# Fitting a minibinder to a bacterial mobile element protein

How can a small helical protein cover a surface that mixes oily side chains with charged and polar ones? Burying nonpolar surface pays, but burying a polar group without a partner costs. A site on a bacterial mobile element protein poses this problem to a 68-residue binder with two helices.

Target sequence: MPKRIQLPDDFYKHDFKQLAKIEKHPRTRIRFIGLSHIQNGKSYEQVAQYLLQSLSAVKQWVRHYKDEGIDGLKEKQRSGRPSKARNQNHTKLLQSILAMQNNKNGGRVRLKDIQNMLAKDFNIHYQNINGVHYLLTKLGLS

Starting binder: MSEEIEKQMKKVQQDMQNFQEILDIIDDIIENEPMSGKIKEDLEEILEIAFEMYEAAMEELEKLQEKQ

Predicted structure:
């Protein structure tokens, strides 16, 4: 028998891909994607590799699911957390968004503007041709 | 293992790390910064696009790993 994680029977009845699509919090979305791979027979190590997460993080997601079900994967209500204004990346992103809004004269921010901002301000480039093609096709822009 | 496939995998892994950082930043801004409804809508759109790019990179990494 392949090494399968001992999970409750209800684990295999969830549509974790769909849960990830409707979830607003990105860390919870990644956790749901991780559990969808486990549903499909991937090991904890494979899931950690695919998602660039630590093995201990994946094990923690499974433990939280065992303990609390779906709710164990959701982001908890935040306690009064200190300001993140000291994080230069947060300030840079907010400034980039405000700059895009001001340049549009009240128009909507477009997908191309977002792609350019990611490349210019965060050094994220569409250098993987399959990734760019996939995104454009999904958004109807290919 | 082909040297070209390893270079492609490293590039895809770097892209995924960058997208994860963007996802974390946007989530923290939405949770912590006061903003207009229009700015929040734009951030949520960026969040969705960044997550779609993360998923595409993850799928590419899986395909490259299958070529080994």
């Amino acid at each position: 028998m392949p090494k399968r994680i001992q999970l409750p029977d209800d684990f295999y009845k969830h549509d974790f891909k769909q849960l990830a699509k409707i979830e607003k919090h990105p860390r919870t979305r990644i956790r749901f994607i991780g559990l969808s791979h486990i549903q499909n027979g991937k090991s904890y190590e494979q899931v950690a590799q695919y998602l660039l997460q630590s093995l201990s993080a994946v094990k923690q997601w499974v433990r939280h699911y065992k303990d609390e079900g779906i709710d164990g994967l959701k982001e908890k209500q935040r306690s009064g957390r200190p300001s993140k204004a000291r994080n230069q990346n947060h300030t840079k992103l907010l400034q980039s968004i405000l700059a895009m809004q001001n340049n549009k004269n009240g128009g909507r921010v477009r997908l191309k503007d977002i792609q350019n901002m990611l490349a210019k301000d965060f050094n994220i480039h569409y250098q993987n041709i399959n990734g760019v093609h996939y995104l454009l096709t999904k958004l109807g822009l290919s | 293992m082909s040297e070209e496939i390893e270079k492609q995998m490293k590039k895809v892994q770097q892209d995924m790390q960058n997208f994860q950082e963007i996802l974390d930043i946007i989530d923290d801004i939405i949770e912590n910064e006061p903003m207009s409804g229009k700015i929040k809508e734009d951030l949520e759109e960026i969040l969705e696009i960044a997550f779609e790019m993360y998923e595409a990179a993850m799928e590419e990494l899986e395909k490259l790993q299958e070529k080994q």

Every structure and binding outcome here comes from computation, not measurement. Each variant is made from, and compared with, the best design so far, called the working design. Mutations are always in the binder.

## 1. V12→Y

Q: V12, in the first helix, has no steady target contact. How does V12→Y affect affinity?

A: Predicted affinity decreases. No reliable complex emerges, so contacts cannot explain why; the ring may be too bulky.

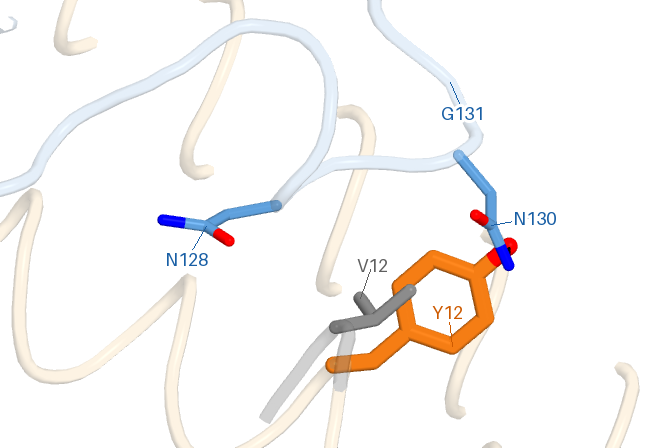
V12→Y near target N128, N130 and G131, with the old side chain gray, the new one orange and target residues blue. These views use one predicted model apiece and draw its polar contacts as dashes; the description keeps to bonds found in a majority of the models.

## 2. Q20→F, I26→P

Q: In the first helix, Q20 grazes target L51, L52 and Q53, and I26 grazes target L93. Would Q20→F with I26→P raise or lower binding?

A: Lower it, the prediction suggests, leaving the pose uncertain. Proline can break a helix, but neither mutation is tested alone.

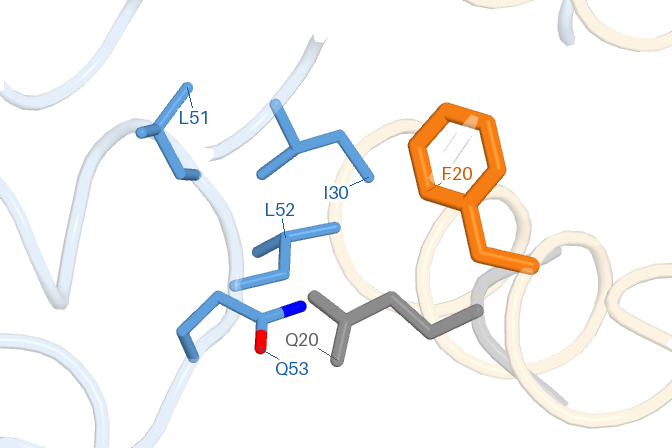
Q20→F beside target I30, L51, L52 and Q53.

## 3. M16→I

Q: M16, in the first helix, rests against target L52. Is M16→I harmful or helpful?

A: Harmful, by prediction, with no dependable pose. Branched isoleucine may lack methionine's flexible reach.

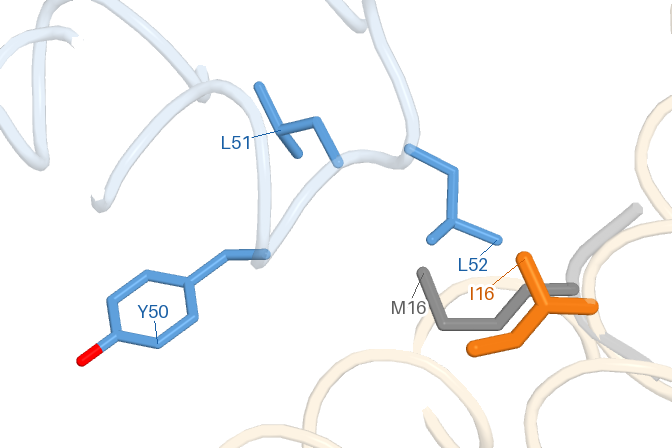
M16→I, overlaid on the earlier pose, with target Y50, L51 and L52.

## 4. N18→D, D24→T, I46→L, E52→M

Q: N18 and I46 contact target I124 and I114 respectively, while D24 and E52 form salt bridges with target R27 and K138. Are these four mutations together neutral?

A: No, they are predicted to be detrimental, and the binder's placement is unresolved. Removing two salt bridges is a plausible cause.

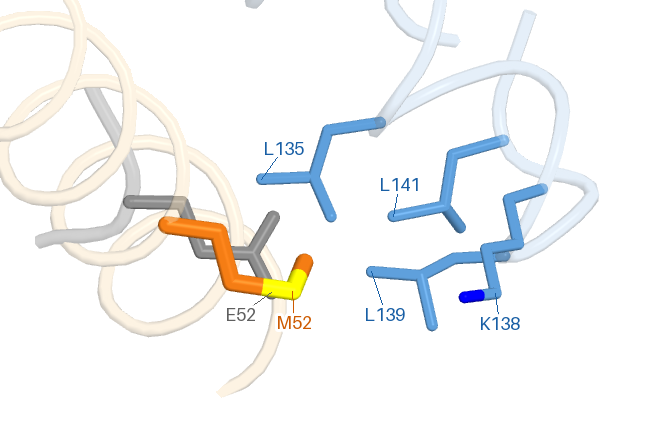
E52→M near target L135, K138, L139 and L141.

## 5. F19→A, I46→L, M53→E, Y54→R

Q: F19 has no steady contact. In the second helix, I46 meets target I114, M53 meets target Y126 and L135, and Y54 touches target I30 and hydrogen-bonds to the target's L51 backbone. Would this variant lose grip?

A: Yes, its predicted grip loosens, and no clear pose forms. Two new charges facing nonpolar surface may contribute.

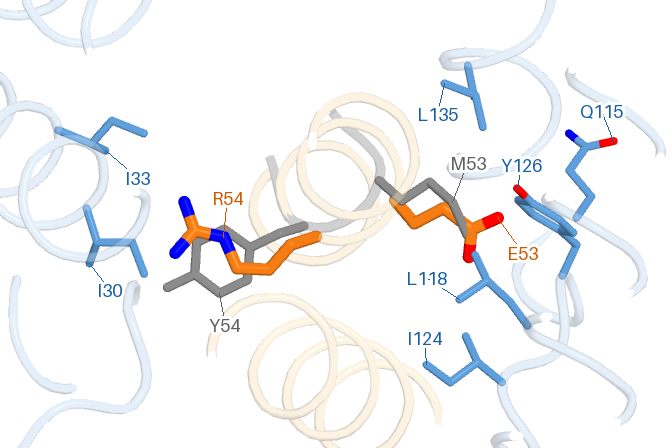
M53→E and Y54→R, overlaid on the earlier pose, with target I30, I33, Y126, L135 and neighbors.

## 6. F51→G

Q: F51, in the second helix, lies against target R29 and I33. Does F51→G leave binding increased, decreased or unchanged?

A: Decreased, as modelled, without a trustworthy complex. Glycine probably costs both ring packing and helix stability.

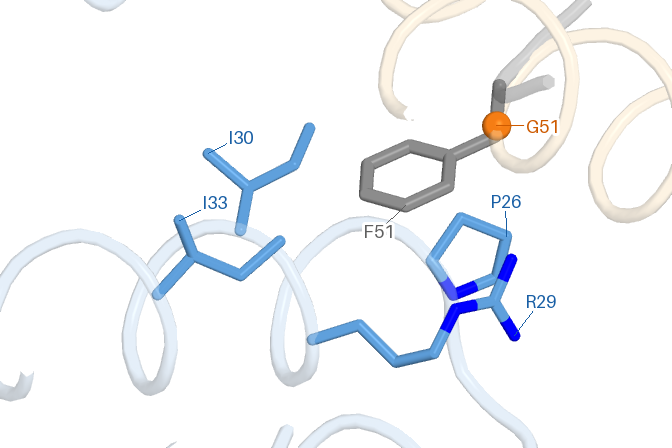
F51→G beside target P26, R29, I30 and I33.

## 7. I22→L, I25→T, K38→G, M53→E

Q: I22 contacts target L118 and I124, I25 target H90 and L93, and M53 target Y126 and L135. K38 skims target Q101 and G106 to R108. How do these mutations affect affinity?

A: Computed affinity decreases, and the pose is doubtful. M53→E again puts charge toward a greasy patch, though its share is unknown.

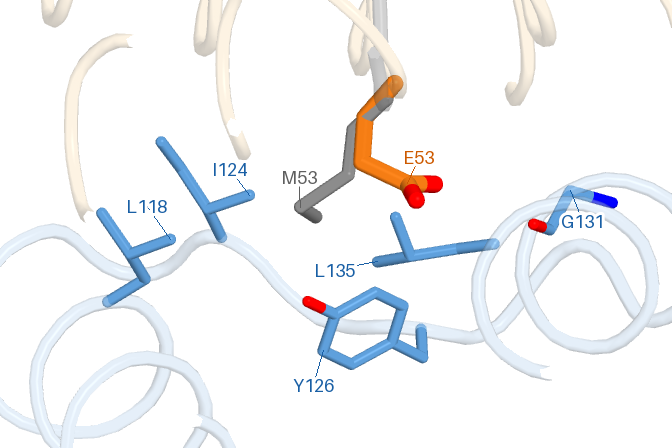
M53→E, overlaid on the earlier pose, with target L118, I124, Y126, G131 and L135.

## 8. I49→L, L61→P

Q: In the second helix, I49 meets target L111 and L61 brushes target Q49 and Y50. Should I49→L with L61→P raise or lower binding?

A: Lower it, most likely; the model finds no convincing pose. Proline could kink the helix, although leucine may also fit poorly.

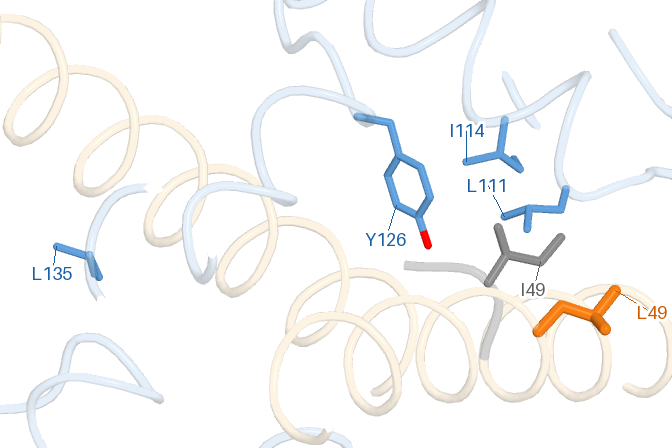
I49→L near target L111, I114, Y126 and L135.

## 9. I25→Q

Q: I25, in the first helix, sits against target H90 and L93. Is I25→Q harmful or helpful?

A: Neither, apparently: predicted binding is about the same, and the working design stays. Q25 keeps only the L93 contact. Binder D28 loses its hydrogen bond and packing with H90, while binder D42 gains contact with target Q101, perhaps compensating.

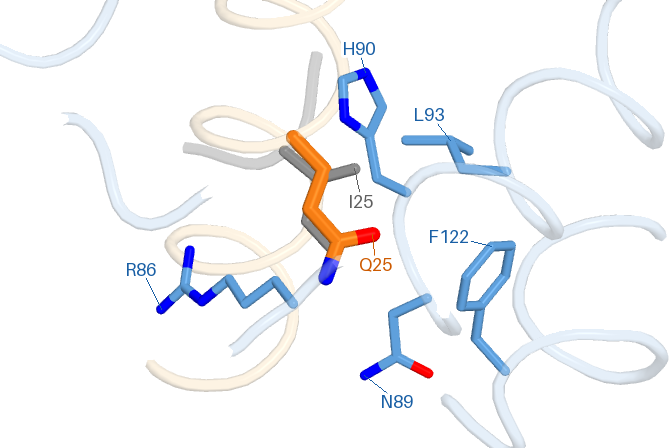
I25→Q among target R86, N89, H90, L93 and F122.

## 10. E33→D, I39→V

Q: E33, in the binder's loop, has no steady contact; I39, in the second helix, meets target L98 and Q101. Is shortening both neutral?

A: No, it is computed to be detrimental, with no reliable pose. Valine may fall short of the target, but aspartate could also alter the loop.

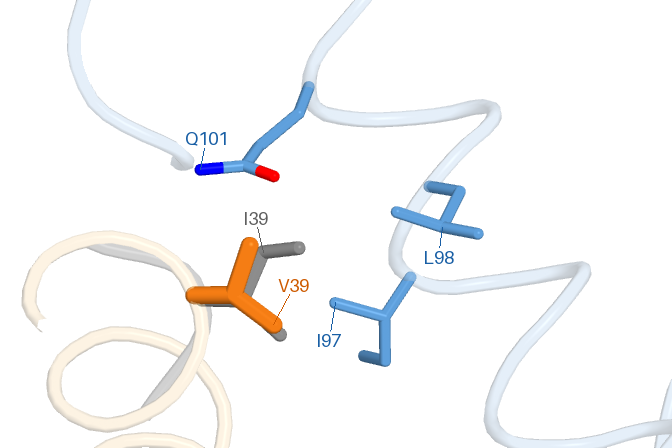
I39→V, overlaid on the earlier pose, with target I97, L98 and Q101.

## 11. D27→E

Q: D27, in the first helix, hydrogen-bonds to target H25 and rests on target P26. Would D27→E lose grip?

A: Yes, its grip is expected to loosen, and its position is uncertain. The charge is unchanged, so the extra methylene may misplace the hydrogen bond.

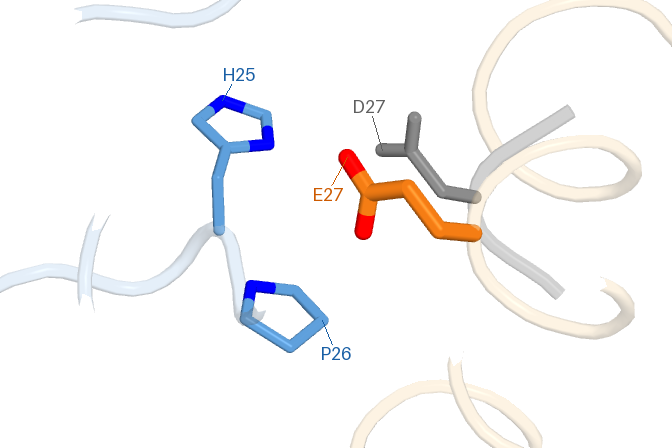
D27→E beside target H25 and P26.

## 12. Q20→L

Q: Q20 only grazes target L51, L52 and Q53. Does Q20→L leave binding increased, decreased or unchanged?

A: Greatly increased, by prediction, so this becomes the working design. L20 lightly touches the same residues plus target I30, and binder F51 now packs against I30 too. Leucine probably suits this oily patch better than an amide, though such modest contact changes hardly explain so large a gain.

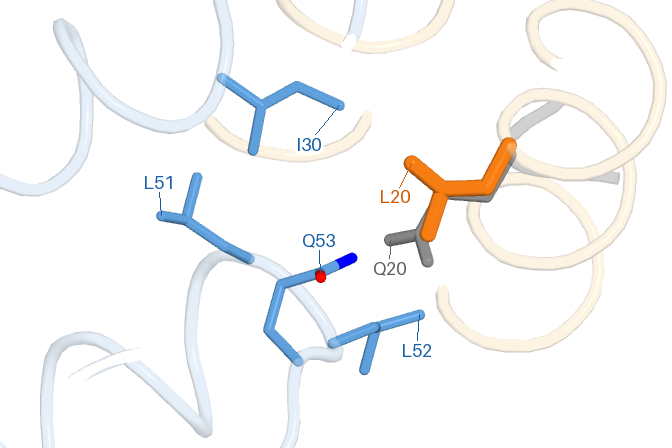
Q20→L beside target I30, L51, L52 and Q53.

## 13. E31→R, E60→A, Q65→L, K67→M

Q: In the working design, E31, E60 and K67 lack steady contacts, and Q65 touches target Y50. How do these four mutations affect affinity?

A: Predicted affinity increases, and all four carry forward. R31 meets target H25 and E75, despite the like charge of target R78 nearby. A60 reaches target V132, L65 target Q49 and Y50, and M67 target L141.

The pose shifts, bringing binder M1, Q8 and V12 onto the target while a few other contacts lapse. Broader nonpolar coverage may explain the gain, but no single mutation can take credit.

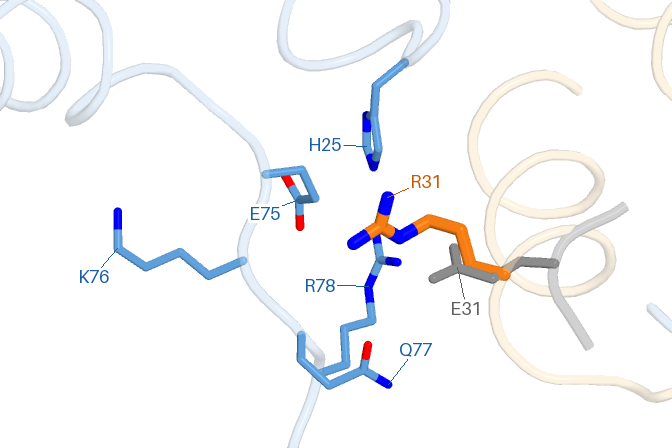
E31→R near target H25, E75, K76, Q77 and R78.

## 14. L23→V, R31→G, Y54→L, E62→L

Q: L23 contacts target P26, R31 target H25 and E75, and E62 target Y50. Y54 touches target I30 and hydrogen-bonds to the target's L51 backbone. Would these mutations raise or lower binding?

A: Lower it sharply, the model says. V23 keeps P26, and L62 keeps Y50 and adds target H37, but G31 and L54 make no steady contact. Those losses, including a hydrogen bond leucine's side chain cannot make, probably outweigh the addition.

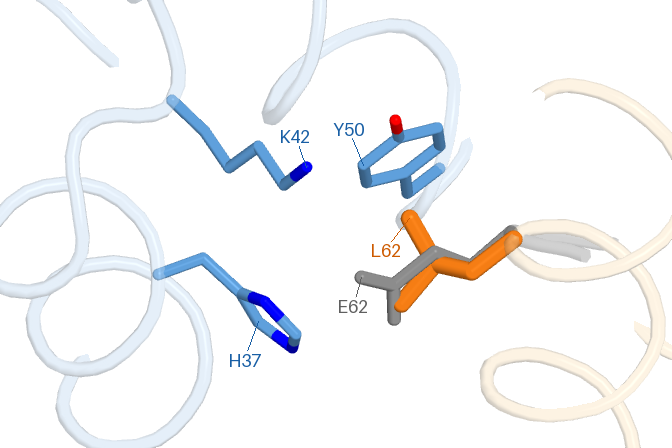
E62→L near target H37, K42 and Y50.

## 15. D42→I, A57→N

Q: In the second helix, D42 hydrogen-bonds to target Q101 and A57 rests on target I129. Is D42→I with A57→N harmful or helpful?

A: Helpful, as computed, and both enter the working design. I42 packs against target I97 and Q101, while N57 merely brushes I129. Binder I46 trades target M117 for L118, binder E33 reaches target H90, and binder A60 leaves V132. Nonpolar packing at 42 may outweigh the lost hydrogen bond, though the mutations are not separated.

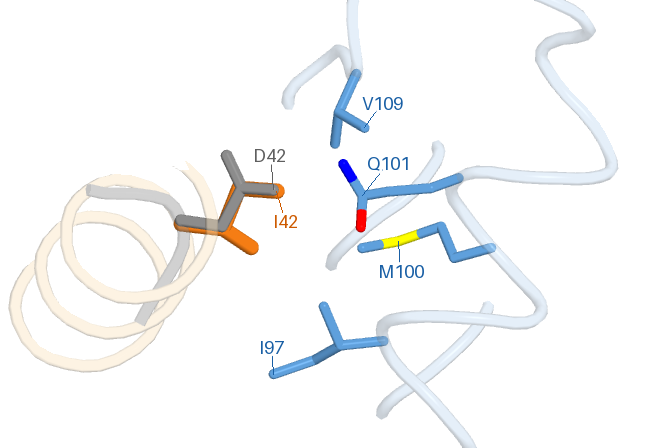
D42→I beside target I97, M100, Q101 and V109.

## 16. R31→L, L43→I, M53→Y, N57→A

Q: R31 now touches target H25 and hydrogen-bonds to the target's K76 backbone. L43 meets target L93 and I97, M53 meets target Y126, and N57 grazes target I129. Is this set neutral?

A: No, it is predicted to be detrimental. L31 touches H25 and E75 without the hydrogen bond, I43 keeps only I97, Y53 adds I129, and A57 still just grazes I129. Binder D28 also loses its hydrogen bond to target H90. The lost bonds and thinner packing on L93 may be responsible.

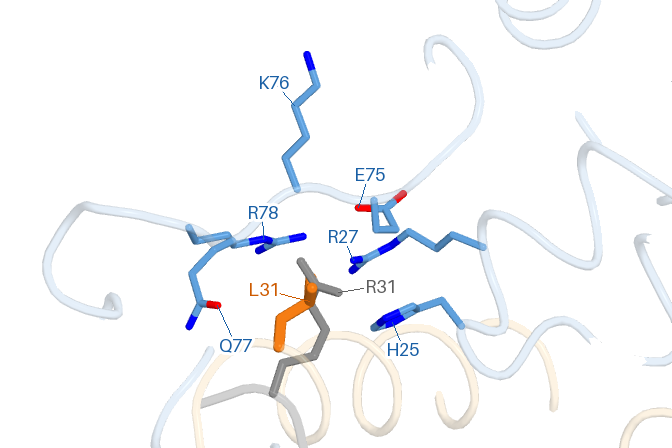
R31→L near target H25, R27 and E75 to R78.

## What this target wants

The best design is variant 15, carrying Q20→L, E31→R, D42→I, A57→N, E60→A, Q65→L and K67→M. It is predicted to bind far better than the starting binder, with a confidently modelled interface.

Final binder: MSEEIEKQMKKVQQDMQNFLEILDIIDDIIRNEPMSGKIKEILEEILEIAFEMYEANMEALEKLLEMQ

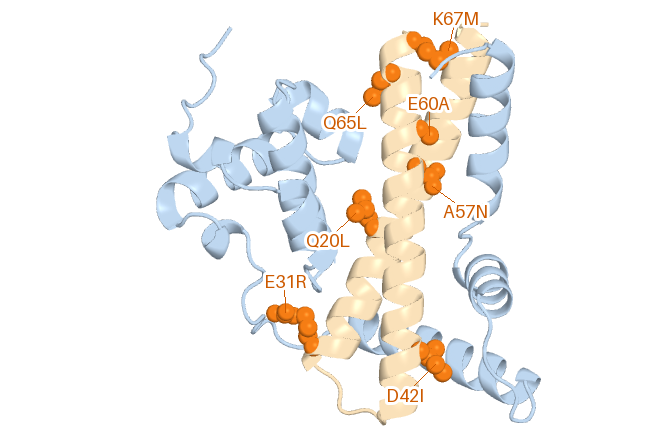
The final complex, with the target pale blue, the binder pale orange and side chains that differ from the start as orange spheres.

The predictions favor broad nonpolar coverage. Binder M16, L20, F51, Y54 and M58 cover the target patch formed by I30, I33, L51 and L52, with leucine at 20 the clearest single gain. Binder I22, I29, I42, L43 and I46 cover the surface around target L93, I97 and I114. Binder M53 meets target Y126, and L65 and M67 extend coverage to target Y50 and L141, though the evidence for these three comes from grouped mutations.

The favored polar residues have specific partners: binder D27 with target H25, D24 with target R27, D28 with target R86 and H90, E48 with target R29, and R31 and Y54 with target backbone. Position 25 tolerates glutamine.

The predictions disfavor tyrosine at 12, isoleucine at 16, glutamate at 27 and glycine at 51, each tested alone on the starting binder. Less certainly, they argue against helix prolines, charge at 53, and giving up the backbone hydrogen bonds made by R31 and Y54.